# Designing a minibinder for a YtxH domain-containing protein

The target was a YtxH domain-containing protein from Methylobacterium.

Target sequence: MNQNNEPPLDELTRLHAKTVAIGIVLGALIGRLAEESPEIREDVQQDVARILATMPAESPSEELVTAEVKRAAQILTSVSNA

Starting binder: MSEEEFEEIKEFAEEPLIELVREKLKGKKYEKVAEEIIEIIKKNGKLSAEKLVQVIALVRVLEKLPEEEKKELIEFIINELEN

The predicted pose of the binder on its target:
């Protein structure tokens, strides 16, 4: 019995790992670019806020999603290369 | 009022996100890049909070990168999302 040819529930984990990898690369690039263009961090945050402003926040679950998006933006724009 | 979740993000945020991409990557030089990013947005099933933020950040990073690094980043993103 071999496990080599089956991607079971691990496929969902791999998709999450790919999302994490993309975030790490983008965060590192933002950190590098911010040394010459420090406005990039604020620009990302402002764009996030603009898109969030188009969403209704009428339920607790919508407020939770909004908070999750804001936290994701804060994490991504706070990556430091030091 | 319903319950939900990440499907509500996709329903409301997809069009504003596409407009942001088109606006920021305007110009003949970036037209194909913008269309590829838009197809990535449309092809992903559920638009999670992380993916929404990543697309926004990608657009801003692409504005600042030299063209050679820009192409490499786009190829990386496409390869990760498609496989």
């Amino acid at each position: 019995m071999n496990q080599n040819n089956e991607p079971p529930l691990d496929e969902l984990t791999r998709l999450h790992a790919k999302t994490v990898a993309i975030g790490i690369v983008l965060g590192a690039l933002i950190g590098r670019l911010a040394e010459e263009s420090p406005e990039i961090r604020e620009d990302v945050q402002q764009d996030v806020a603009r898109i969030l402003a188009t969403m209704p926040a009428e339920s607790p679950s919508e407020e939770l999603v909004t908070a999750e998006v804001k936290r994701a933006a804060q994490i991504l724009t706070s990556v430091s290369n030091a | 009022m319903s319950e939900e979740e990440f499907e509500e993000i996709k329903e409301f945020a997809e069009e504003p996100l596409i407009e942001l991409v088109r606006e920021k990557l305007k110009g003949k030089k970036y037209e194909k890049v913008a269309e590829e990013i838009i197809e990535i947005i449309k092809k992903n099933g559920k638009l999670s909070a992380e993916k929404l933020v990543q697309v926004i950040a990608l657009v801003r990073v692409l504005e600042k990168l030299p063209e050679e690094e820009k192409k490499e980043l786009i190829e990386f993103i496409i390869n990760e999302l498609e496989n």

All structures and binding effects described here were predicted by computation, and none was measured.

## Charged positions on helices 4, 2 and 1

Step 1. In the predictions, E69D appeared to be neutral for binding, so the starting design remained the running best. Glu69, on binder helix 4, had formed a salt bridge with target Arg32. Aspartate kept the charge but, being shorter, made no lasting contact. Either the bridge contributed little, or new contacts from binder Glu5 and Phe12 offset its loss.

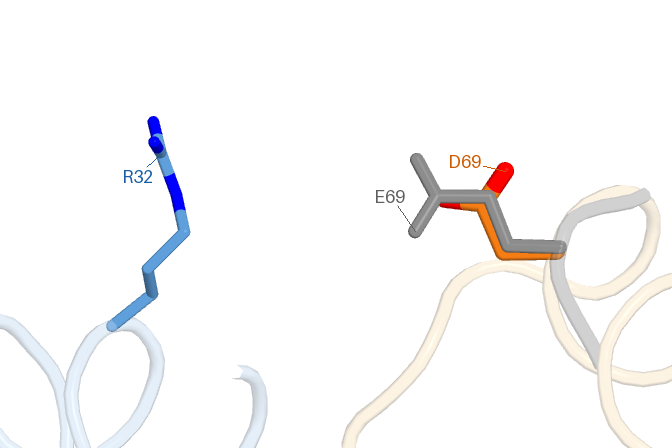
E69D beside target Arg32, with the old side chain in gray, the new one in orange and the target in blue. In every panel, a dashed line is a polar contact in that particular model; the text follows the consensus of the predictions, so the two can differ.

Step 2. K42E yielded a binder predicted to grip the target more firmly, and it became the running best. Neither lysine nor glutamate at this helix 2 position touched the target steadily, so local contacts did not explain the gain. The charge reversal may have acted indirectly. Binder Phe6 and Lys10 now lay against target Leu64, and Lys10 paired with target Glu68, while binder Ile9, Leu52 and Val53 gave up some packing.

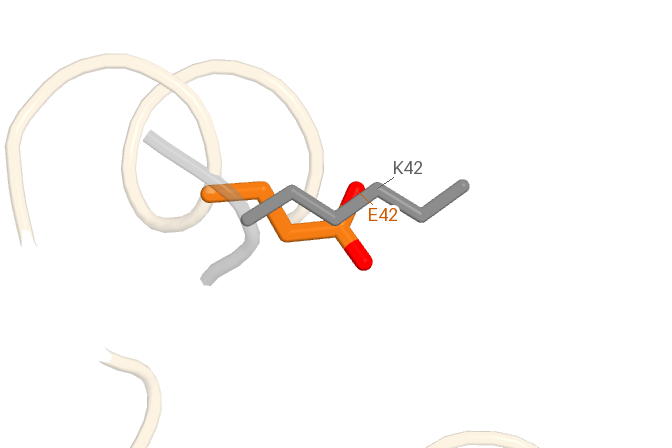
K42E, with the old binder laid onto the new pose and no target residue near enough to draw.

Step 3. For E11K+K24V, the predicted outcome was a gain of affinity, and both mutations were carried forward. Position 11 on binder helix 1 made no stable contact in either form. On the same helix, Lys24 had rested on target Asp47 and Ile51 and formed a salt bridge with Asp47, but it also sat near the like charge of target Arg50. Valine packed against all three. Trading the bridge for uncharged packing may have helped, although binder Lys28 now approached Arg50 and the two mutations were never separated.

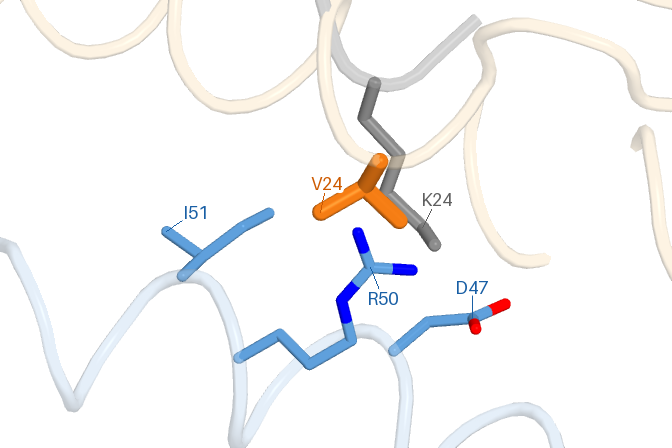
K24V with target Asp47, Arg50 and Ile51.

## The loop before helix 3 and the flanking helices

Step 4. K46R+I77F was predicted to be binding-neutral and was not kept. In the binder loop before helix 3, arginine leaned on target Leu15 as lysine had. On helix 4, phenylalanine took over the contact of isoleucine with target Ile22. Each replacement preserved the chemical character and the partner of the original, which probably explained the tie.

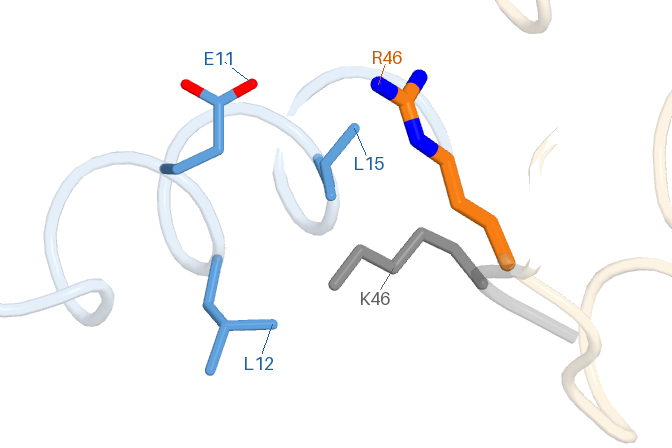
K46R with target Glu11, Leu12 and Leu15.

Step 5. The E15Y variant came out level with the running best in predicted affinity and was set aside. Neither glutamate nor tyrosine at this position on binder helix 1 engaged the target. An aromatic ring can bury considerable surface, but here it apparently had no partner within reach.

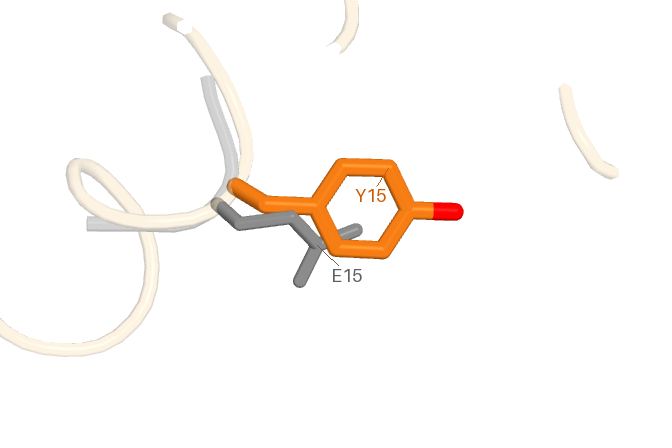
E15Y, with no target residue close enough to be shown.

Step 6. When L20I was put into the binder, computed affinity held, and the running best stayed as it was. Leu20 on helix 1 had packed against target Ile51, Thr54 and Met55, and isoleucine reached the same residues. This mostly nonpolar patch seemed to accept either branching pattern in a side chain of that size.

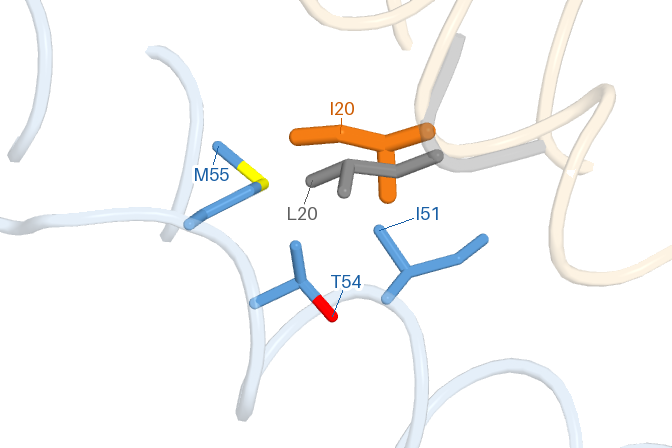
L20I against target Ile51, Thr54 and Met55.

## The face of helix 3 and its surroundings

Step 7. In the model, Q54W+E80D appeared to leave binding unchanged, so neither mutation was adopted. Gln54 on binder helix 3 had hydrogen-bonded to the backbone of target Thr19 while packing on target Ile22 and Leu26. Tryptophan lost that bond but kept the packing and extended it to target Gly23. On helix 4, Asp80 still touched target Lys18 and Ile22 but lacked the salt bridge that Glu80 had made with Lys18. Extra nonpolar contact may have compensated for the missing polar interactions.

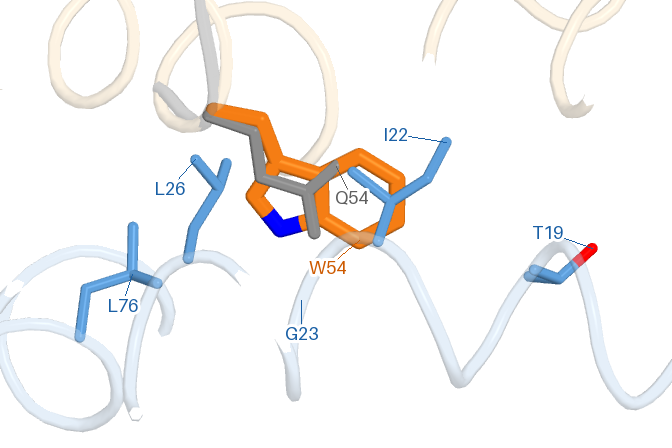
Q54W with target Thr19, Ile22, Gly23, Leu26 and Leu76.

Step 8. E23F+V53A yielded a binder predicted to grip far less firmly than the running best, and it was dropped. Glu23 on helix 1 had only grazed target Arg50, and phenylalanine found no regular partner. Val53 on helix 3 had sat against target Val69, Ala72 and Ala73, whereas the smaller alanine no longer reached Val69. The pose shifted, and binder Lys10 lost target Leu64 and Glu68. Underfilling a hydrophobic site was a plausible cause, but E23F could also have contributed.

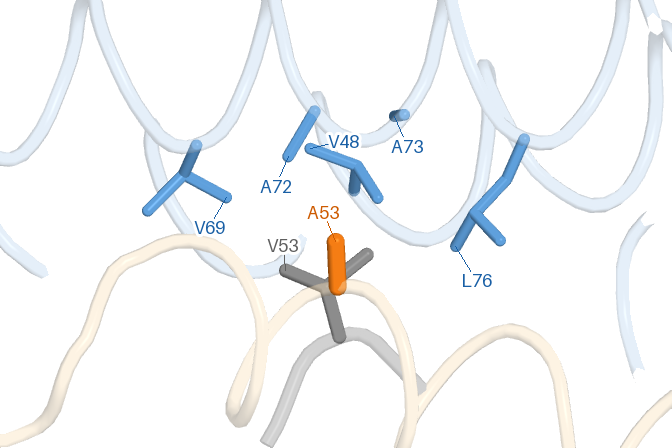
V53A with target Val48, Val69, Ala72, Ala73 and Leu76.

Step 9. For P16G+K51L, the prediction was a gain of affinity, which made this the new running best. Position 16 on binder helix 1 had no lasting target contact before or after. On helix 3, leucine packed on target Thr19 just as Lys51 had, but without bringing a charge to the interface. Replacing proline may also have let helix 1 settle differently: binder Phe6 gained target Pro60 and Ser61, and binder Ile9 replaced Ala13 against Ser61. Either mutation, or both, could have been responsible.

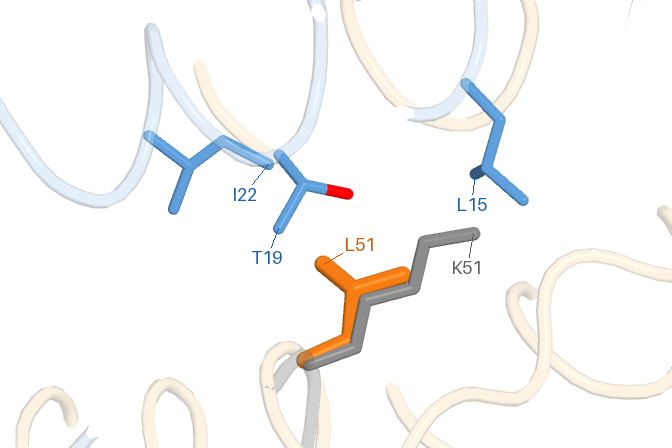
K51L with target Leu15, Thr19 and Ile22.

Step 10. K46N was computed to be binding-neutral and was not carried forward. Asparagine in the binder loop maintained the contact with target Leu15, suggesting that this position did not need a positive charge. The salt bridges from binder Lys10 to target Glu68 and from binder Glu80 to target Lys18 also disappeared without an evident net cost.

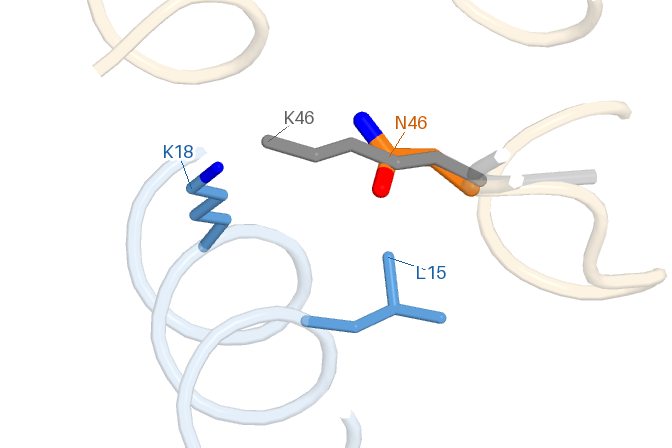
K46N near target Leu15 and Lys18.

Step 11. The V24A+A49P variant matched the running best in predicted affinity and did not replace it. On binder helix 1, alanine retained target Ile51 but fell short of Asp47 and Arg50. Early in helix 3, Ala49 had merely brushed target Val65, Glu68 and Val69, while proline packed on Val65 and Glu68. Proline often fits the first turn of a helix, and its added contact may have balanced the loss at position 24.

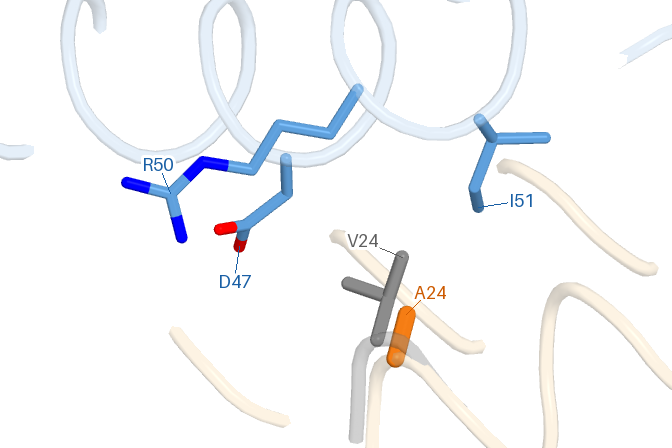
V24A with target Asp47, Arg50 and Ile51.

Step 12. When K46A+R60K was put into the binder, predicted affinity fell sharply, and the pair was rejected. Ala46 lost the loop contact with target Leu15 that lysine, arginine and asparagine had all made. On helix 3, Lys60 preserved the packing of arginine on target Asp43 and Val44, along with its salt bridge to target Asp47. Nevertheless the pose moved, and binder Phe6 left target Pro60, Ser61 and Leu64. The missing loop contact or the loss of arginine's broad guanidinium group might have mattered, but neither was tested alone.

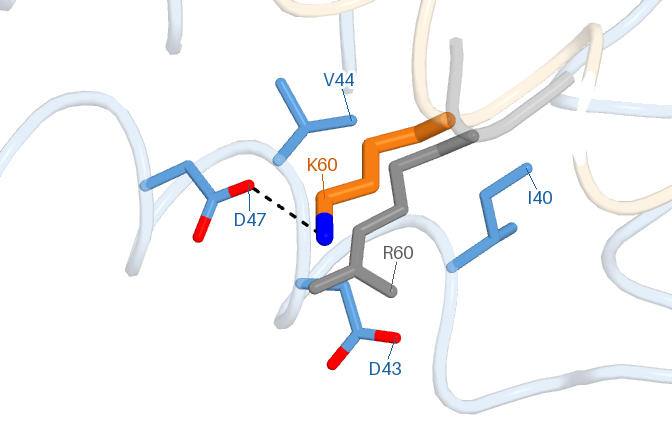
R60K with target Ile40, Asp43, Val44 and Asp47.

## The faces of helices 1 and 4

Step 13. In the predictions, L20W+L73E appeared to compromise binding severely, and the running best was retained. Binder Leu20 had fitted against target Ile51, Thr54 and Met55, but in the shifted pose tryptophan met target Leu12 instead. Leu73 on binder helix 4 had covered target Leu26 and Leu29, and glutamate held neither. Both explanations were reasonable: a ring too bulky for one site, and a charge poorly suited to the leucines at the other.

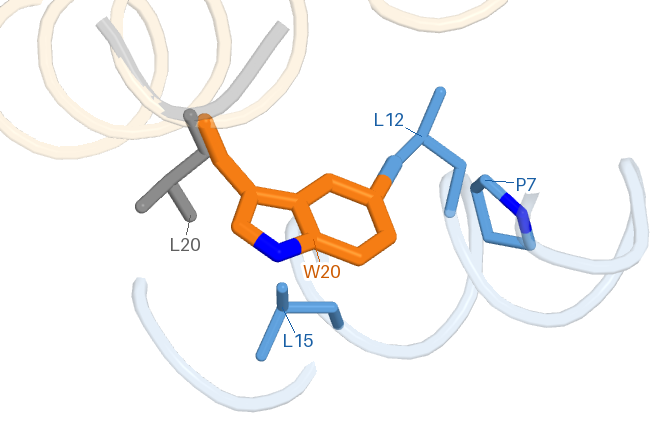
L20W with target Pro7, Leu12 and Leu15, the old binder laid onto the new pose.

Step 14. V24Q+N83Q yielded a binder expected to grip about as firmly as the running best, and it was not kept. Gln24 preserved the packing of valine on target Asp47, Arg50 and Ile51 and added a hydrogen bond to Asp47. At the binder's C-terminus, Asn83 had made a backbone hydrogen bond with target Arg14, whereas glutamine only skimmed target Lys18. Position 24 thus seemed to tolerate a polar side chain, though any benefit may have been masked.

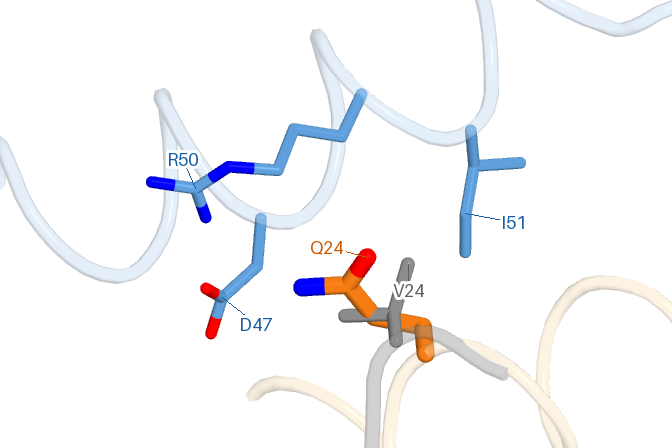
V24Q with target Asp47, Arg50 and Ile51.

Step 15. For V24F+L73A, the predicted outcome was a loss of affinity, and the variant was discarded. Phe24 touched the same target residues as valine, but neighboring binder Leu20 lost target Ile51, possibly through crowding. Ala73 no longer reached target Leu26 and Leu29. As in step 13, a decline accompanied the removal of Leu73, which suggested that its packing mattered, although a second mutation was present each time.

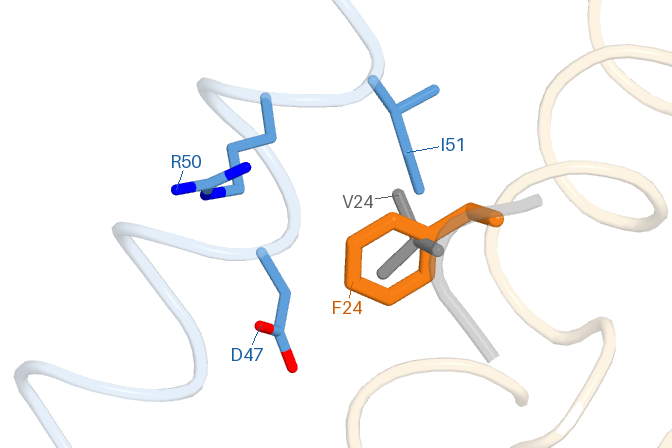
V24F with target Asp47, Arg50 and Ile51.

Step 16. K10D+F76L was a predicted loss for binding and was not adopted. Lys10 on binder helix 1 had packed on target Leu64 and Val65 and paired with Glu68. Aspartate, shorter and of the same charge as Glu68, made only glancing contact with target Ser61 and Val65. On helix 4, Phe76 had spanned target Ala21, Ile22 and Val25, and leucine held none of them. Since the Lys10 bridge had vanished harmlessly in earlier steps, lost packing at either site seemed the likelier explanation.

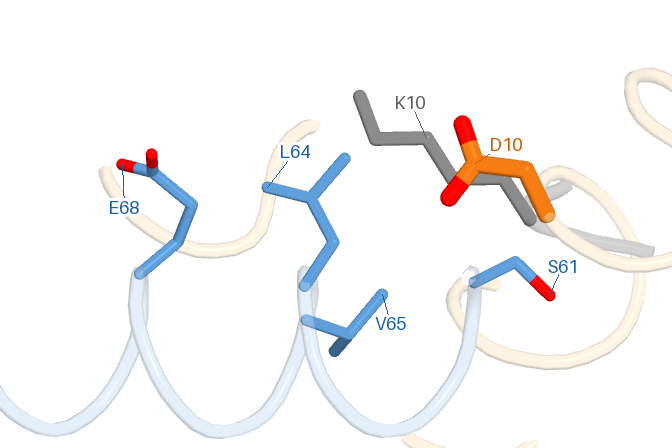
K10D with target Ser61, Leu64, Val65 and Glu68.

## The interface as a whole

The best design was the one from step 9, carrying K42E+E11K+K24V+P16G+K51L. It was predicted to bind far better than the starting design, and its interface was modelled with confidence.

Final binder: MSEEEFEEIKKFAEEGLIELVREVLKGKKYEKVAEEIIEIIEKNGKLSAELLVQVIALVRVLEKLPEEEKKELIEFIINELEN

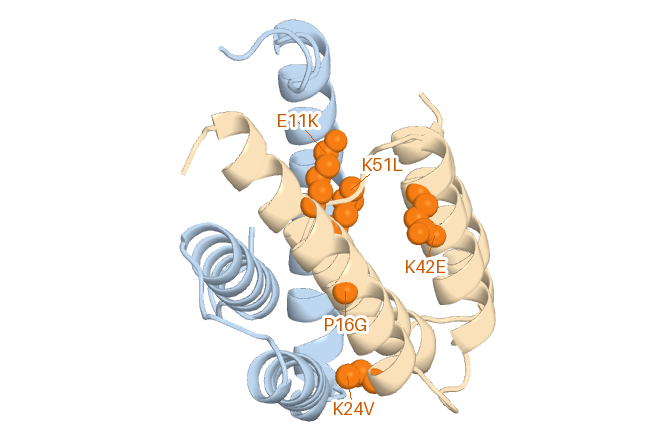
The final complex, with the target in pale blue, the binder in pale orange and the side chains that differ from the start as orange spheres.

The predictions favored a broad hydrophobic face fitted to the target's helices. Binder Val53 covered target Val69, Ala72 and Ala73, while binder Leu73 and Phe76 covered the target's nonpolar stretch from Ala21 to Leu29. Binder Leu58 and Val61, never varied, extended this surface toward target Leu33. Position 20 suited a medium aliphatic side chain, either leucine or isoleucine, and the improved designs had uncharged valine and leucine in place of lysines at binder positions 24 and 51.

Among the polar positions, the predictions favored keeping binder Arg60 opposite target Asp43 and Asp47, a long side chain such as lysine at position 10, and one able to reach target Leu15 at position 46. The salt bridges to target Arg32, Lys18 and Glu68 each seemed dispensable. Glu42, Lys11 and Gly16 belonged to the favored binder despite making no steady contact.

The changes to avoid, all inferred from paired mutations, were shrinking binder positions 46, 53, 73 or 76, placing an acid at 10 or 73, exchanging Arg60 for lysine, and introducing a bulky aromatic ring at 20, 23 or 24.